A binder for this site on a bacterial metallo-beta-lactamase domain-containing protein has to satisfy two kinds of chemistry: a strand edge that offers backbone hydrogen bonds, and an adjoining surface of aliphatic and aromatic side chains bordered by polar ones. The starting design was a 71-residue minibinder with a short strand and three helices.

Target sequence: MLFKDIEIIPVPYKHGNITIQGYRINDFAYITDCNFIPETSYPLLENLEVLFLNAVKLGKHPTHFNLEEAINEAKKIKAKKTYLTHISHDIEHEKVSKELPENIYLAYDSLKISLKD

Starting binder: GINLNIGGLDEEEALQALVAVGTAAITLDSEELYELAESMAEALGRRYPDSRERFQRVVDEVRREMRRRRQ

A model of the two together, with the target as the first chain:
Amino acid sequence: MLFKDIEIIPVPYKHGNITIQGYRINDFAYITDCNFIPETSYPLLENLEVLFLNAVKLGKHPTHFNLEEAINEAKKIKAKKTYLTHISHDIEHEKVSKELPENIYLAYDSLKISLKD
Amino acid sequence: GINLNIGGLDEEEALQALVAVGTAAITLDSEELYELAESMAEALGRRYPDSRERFQRVVDEVRREMRRRRQ
Repeated sequence: MLFKDIEIIPVPYKHGNITIQGYRINDFAYITDCNFIPETSYPLLENLEVLFLNAVKLGKHPTHFNLEEAINEAKKIKAKKTYLTHISHDIEHEKVSKELPENIYLAYDSLKISLKD
Repeated sequence: GINLNIGGLDEEEALQALVAVGTAAITLDSEELYELAESMAEALGRRYPDSRERFQRVVDEVRREMRRRRQ
């Protein structure tokens, strides 16, 4: 589908004690390096077609949602599809994929694109 | 042309948003998200002409990586 207008909205949230931001681009949102979403940011995440949300491991992590926390956040946000990113190697992808709620999926490894010249 | 509203984001933040869309396109093998990244880079290049090559490099890397994974 050809996009006519592009709206990029910062979505503030926490990375440990530091406030950082993800981005909403039209009906897509990308939330990474996040361990807490303040109540004031949820309105920015309404009516999403696709959400990318970090989920790094099964136990607690100081700066990123773990799998259980990410699933709970996806249920609160209610995007039509949620892809859990930043998956660590201690998560068995095929087994976990079978146990995920409807419309929540594991993303395979993401390749970070270099921003440097 | 494509209208771009970056809501007060600076050039580097807009680049980060472009990288996020490109990463999503690769992860999902999504032509739709790749086309969004192309449209974003074109619009950002008009807004920030001195950085047009930076935005285009992101799109080129996304295309290259998507093609590599399909082999």

All structures were computed, and each effect came from comparing predicted interfaces, with nothing measured.

The binder's strand paired with target Lys4, Ile6 and Ile8. Its first helix lay across target Tyr23, Ile25, Tyr30 and Phe52, its second reached target Phe3, and its third met the target's C-terminal loop. Below, residues belong to the binder unless marked as the target's.

## Trial 1: E13R/L33E

The E13R/L33E variant was predicted to be a worse binder than the starting design. Glu13, in the first helix, had hydrogen-bonded to target Gln21 and packed against target Tyr23, while Leu33, in the second, only grazed target Phe28. Reversing one charge and adding another beside an aromatic ring could each have been costly, but the model could not place the variant reliably. Both substitutions were dropped.

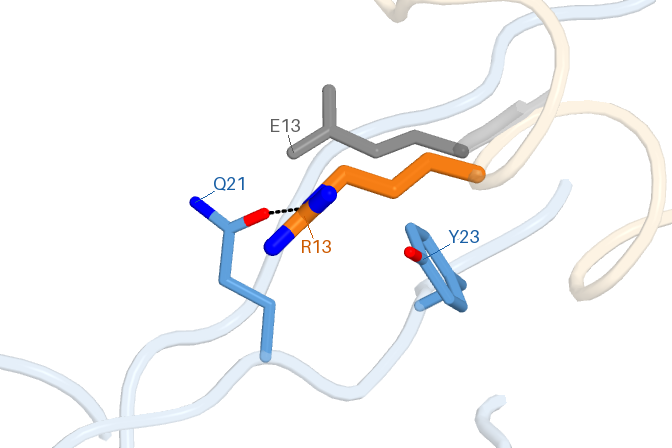
E13R is shown near target Gln21 and Tyr23, with the old side chain gray, the new one orange and target residues blue. In every panel, a dashed line is a polar contact in that particular model; some don't hold up in repeat predictions, and the text doesn't count them.

## Trial 2: E13T/A24W

With E13T/A24W, the predicted interaction suffered badly, and the pair was discarded. The bound arrangement was uncertain, so any explanation rests on the old contacts. Threonine may have been too short to reach target Gln21 as Glu13 had. Ala24, in the first helix, had sat against target Phe52, where a tryptophan would probably crowd the surface.

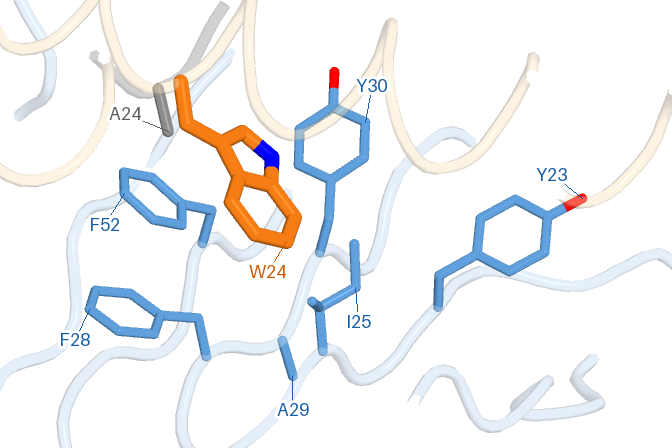
A24W is shown among target Tyr23, Ile25, Phe28, Tyr30 and Phe52.

## Trial 3: N3S/L28N

Next to the starting design, N3S/L28N was predicted to bind far worse, and it was not kept. Asn3 had paired its backbone with target Lys4 and Ile6 and hydrogen-bonded to target Asp5. Leu28, in the first helix, had rested on target Phe52 and Tyr83. No dependable complex emerged, but a polar amide plausibly suited those rings poorly, and the shorter serine may have missed the aspartate.

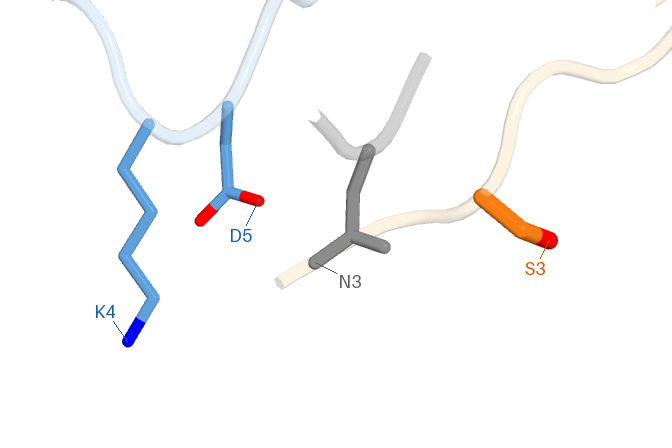
N3S is shown near target Lys4 and Asp5, with the variant laid onto the earlier design's pose.

## Trial 4: L36I/V62Y

L36I/V62Y made for a worse binder in the model and was set aside. In the second helix, Leu36 had contacted target Phe3 and Ile25, whereas Ile36 met target Ile6 instead. In the third, Tyr62 covered target Leu111 and Ile113, where valine had hardly reached the latter. Meanwhile, Val19 lost target Leu115 and Ile26 lost target Ile113, suggesting that the new packing came at the first helix's expense.

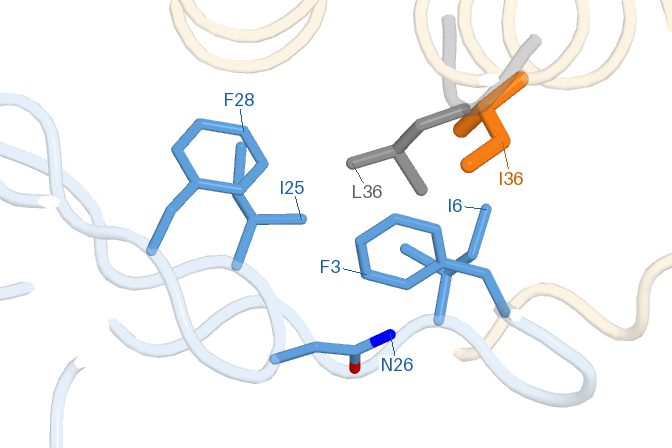
L36I is shown with target Phe3, Ile6, Ile25, Asn26 and Phe28.

## Trial 5: L15F/Q16W

The L15F/Q16W variant looked, by prediction, like a worse binder than the starting design, which was retained. In the first helix, Leu15 had touched target Leu115, and Gln16 had both packed against and hydrogen-bonded to target Tyr23. Adjacent aromatic rings may have been too bulky here, although the variant's placement was too uncertain to tell.

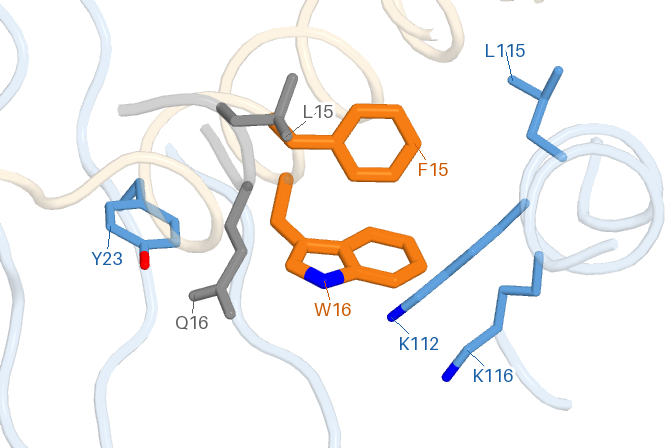
Q16W and L15F are shown with target Tyr23, Lys112, Leu115 and Lys116.

## Trial 6: L4Y/E61R

The modelled interaction suffered with L4Y/E61R, so neither substitution was carried forward. Leu4, on the strand, had leaned on target Ile6, and Glu61, in the third helix, on target Ile113. Without a trustworthy structure, the loss could not be traced to either the larger ring or the reversed charge.

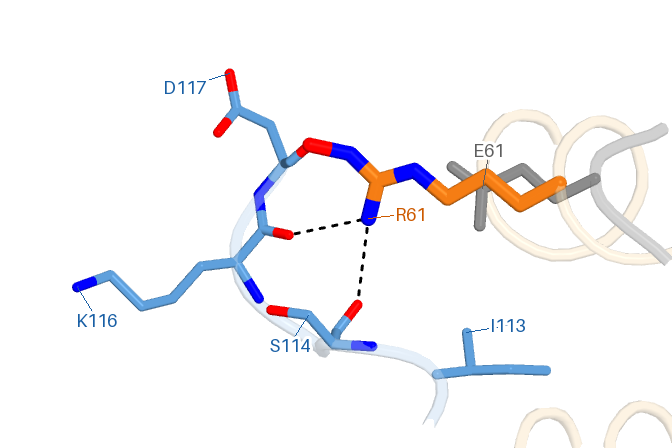
E61R is shown near target Ile113, Ser114, Lys116 and Asp117.

## Trial 7: L4F/Q16V

L4F/Q16V was predicted to bind worse than the starting design and was dropped. Val16 still packed against target Tyr23 but could not replace glutamine's hydrogen bond. Phe4 made only glancing contact with target Ile6, and its neighbors Asn3 and Asn5 lost backbone hydrogen bonds to target Lys4 and Ile6, respectively. Together with the tyrosine variant, this hinted that a ring at position 4 disturbs strand pairing.

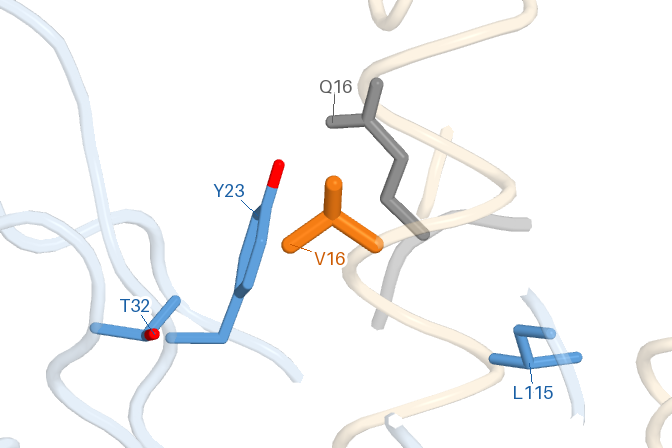
Q16V is shown with target Tyr23, Thr32 and Leu115.

## Trial 8: Q16M/E35M

Q16M/E35M made for a worse predicted binder, leaving the starting design in place. Methionine approximates the length of Gln16 but lacks the amide that could hydrogen-bond to target Tyr23. Glu35, in the second helix, had only brushed target Met1. Losing the amide was a plausible cause, though the model settled on no reliable arrangement.

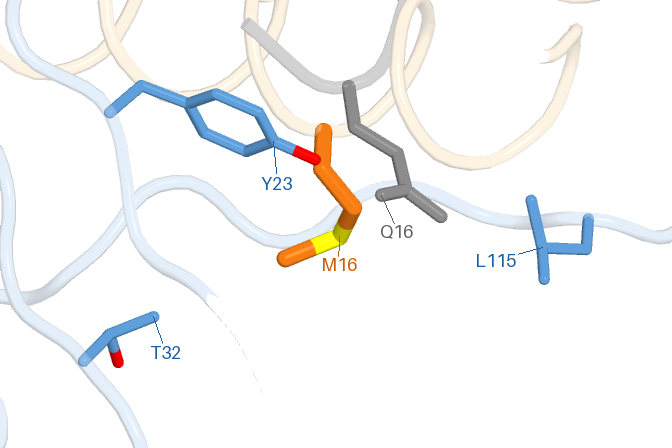
Q16M is shown beside target Tyr23, Thr32 and Leu115.

## Trial 9: V58A/E65I

The V58A/E65I variant looked like a far better binder in the prediction and became the best design so far. Both positions lay in the third helix. Ile65 packed against target Leu111 as glutamate had, but offered that leucine a nonpolar partner, which probably suited it better. Position 58 exchanged a faint contact with target Ile113 for one with target Leu115, and Ala17 gained target Ile25. These modest shifts did not fully explain so large a gain.

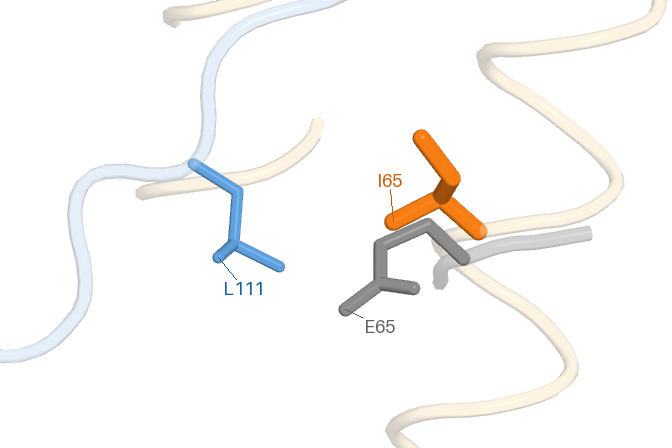
E65I is shown against target Leu111.

## Trial 10: L28I/M40V

The predicted interaction benefited from L28I/M40V, and this variant became the best design so far. Ile28 preserved leucine's contacts with target Phe52 and Tyr83. Val40, in the second helix, kept target Ile6 but gave up methionine's reach to target Ile8 and Ile25. Elsewhere, Ala24 gained target Tyr30, Leu33 settled against target Phe28, and Asn3 regained a backbone pairing with target Lys4 lost in the previous trial. The helices may have seated better on the aromatic patch.

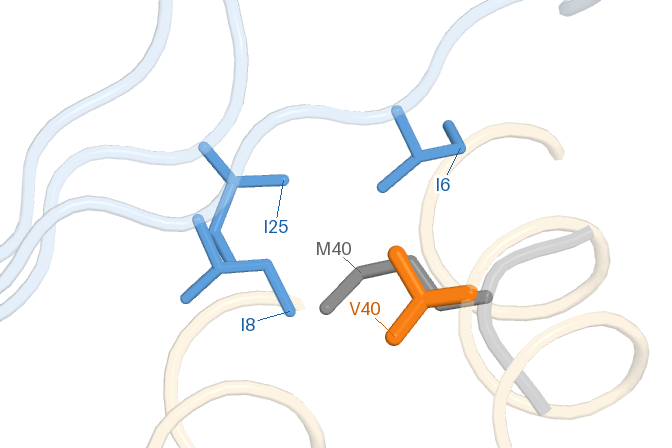
M40V is shown with target Ile6, Ile8 and Ile25.

## Trial 11: N5R/V62T

Next to the best design so far, N5R/V62T was predicted to bind about equally well, and it was not adopted. Arg5 kept the strand's backbone bonds to target Ile6 and Ile8 and added a salt bridge to target Glu7. The more polar Thr62 largely withdrew from target Ile113, on which Val62 had by then packed, and Thr23 and Ala24 lost target Tyr30. Gains and losses may have cancelled.

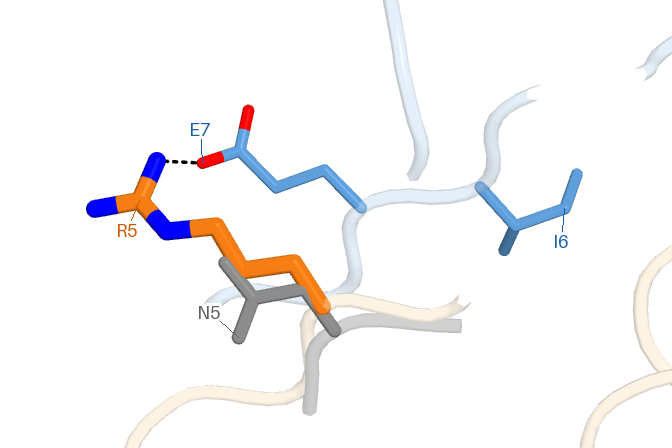
N5R is shown beside target Ile6 and Glu7.

## Trial 12: I26L/E32Y

I26L/E32Y left predicted binding essentially unchanged and was not kept. In the second helix, Tyr32 packed against target Phe3, which glutamate had only skimmed, and hydrogen-bonded to target Asp27. In the first, Leu26 loosened isoleucine's contact with target Ile113, while Thr23 and Ala24 again lost target Tyr30. Improved contact at the rim was perhaps offset by looser central packing.

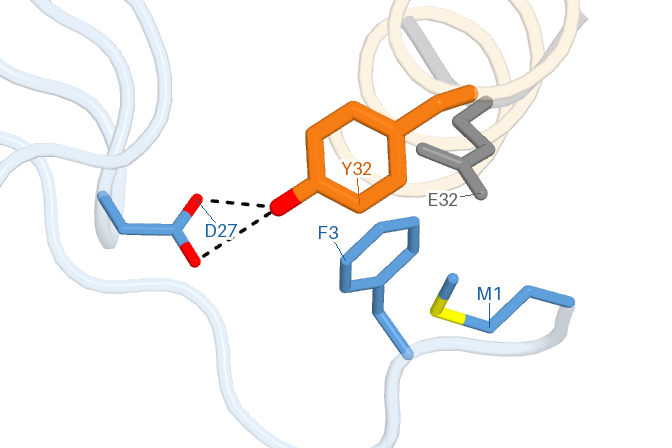
E32Y is shown with target Met1, Phe3 and Asp27.

## Trial 13: N5R/E42A

In the model, N5R/E42A looked like neither a better nor a worse binder than the best design so far, which stood. Position 42, in the second helix, had no consistent target contact with either side chain. Arg5 again bridged to target Glu7, while Glu13's packing and Gln16's hydrogen bond with target Tyr23 were lost. The salt bridge had again brought no net gain, possibly because water competes well for exposed charges.

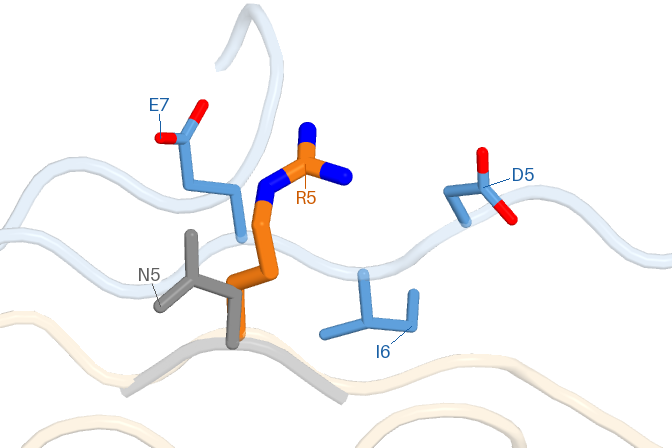
N5R is shown near target Asp5, Ile6 and Glu7.

## Trial 14: V40M/A58V

The predicted interaction was essentially unaffected by V40M/A58V, which restored two starting residues and was not adopted. Met40 recovered target Ile8 and Ile25, and Val58 packed against target Leu115, as Ala58 had by this stage. The variant differed from the start only by L28I/E65I, so those isoleucines together appeared sufficient for the earlier gains.

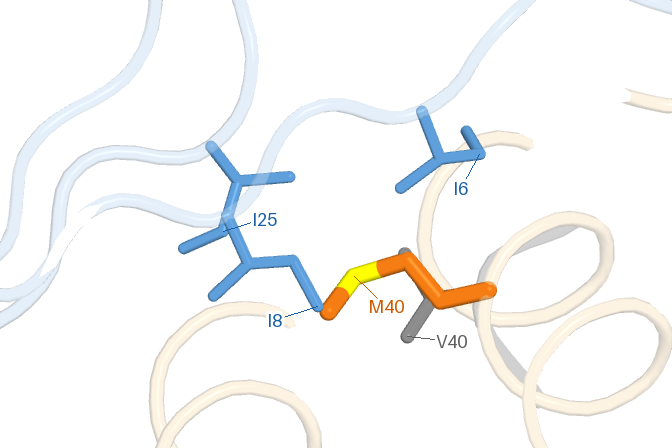
V40M is shown with target Ile6, Ile8 and Ile25.

## Trial 15: Q16A/A24E

Q16A/A24E was predicted to bind worse than the best design so far and was discarded. Ala16 touched target Tyr23 without hydrogen-bonding to it. Glu24 stayed against target Tyr30 and Phe52 but lost target Phe28, as did Val21. Like tryptophan earlier, glutamate was probably too large for alanine's niche, and it also put a charge among aromatic rings.

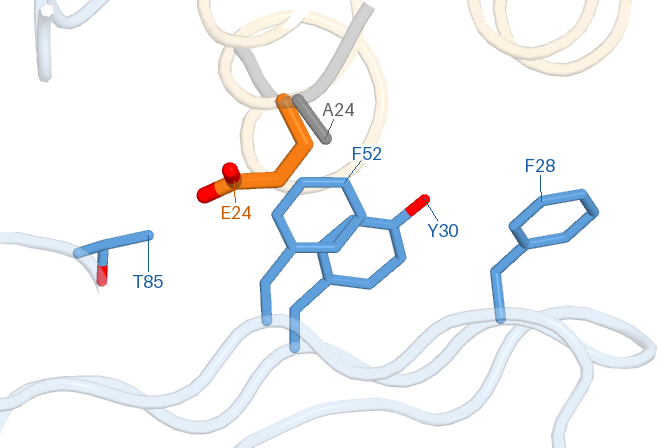
A24E is shown among target Phe28, Tyr30, Phe52 and Thr85.

## Trial 16: I2K/R54W

I2K/R54W made for a worse computed binder and was not carried forward. Near the N-terminus, Lys2 left isoleucine's partner, target Ile6, for target Phe3 and Lys4. In the third helix, Trp54 gave up arginine's salt bridge to target Asp117 and found no lasting replacement. The first helix also lost contacts with target Ser110, Ile113 and Leu115, suggesting a looser hold on that loop.

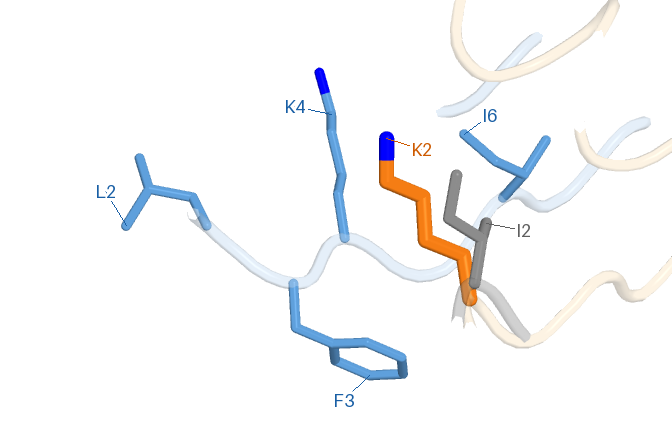
I2K is shown with target Leu2, Phe3, Lys4 and Ile6.

## The final design

The best design overall came from trial 10 and carried L28I/M40V/V58A/E65I. It was predicted to bind far better than the start, with a confidently modelled interface.

Final binder: GINLNIGGLDEEEALQALVAVGTAAITIDSEELYELAESVAEALGRRYPDSRERFQRAVDEVRRIMRRRRQ

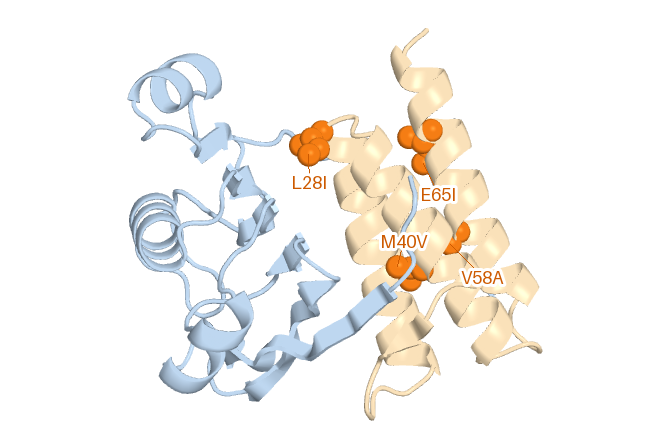
The whole final complex is shown with the target pale blue, the binder pale orange and the side chains that differ from the start as orange spheres.

## What the predictions favor

Because substitutions came in pairs, preferences at single positions remain inferences. The predictions favor keeping the backbone of Asn3 and Asn5 paired with the target's strand edge, with aliphatic residues at positions 2 and 4 against target Ile6. The first helix carries much of the remaining interface. It appears to need polar Glu13 and Gln16 by target Gln21 and Tyr23, a small Ala24 among target Phe28, Tyr30 and Phe52, and a nonpolar residue at 28, preferably isoleucine, against target Phe52 and Tyr83.

Leu36 is worth keeping against target Phe3 and Ile25, as is Arg54 opposite target Asp117. Isoleucine is favored at 65, although its contact with target Leu111 was not evident in the final model. Methionine or valine at 40 and valine or alanine at 58 appear acceptable.

The predictions argue against aromatic rings at 4, bulk or charge at 24, a polar residue at 28, and replacing Glu13 or Gln16. They give little reason to add polar contacts at the rim if the first helix loosens its hold on the target's aromatic patch.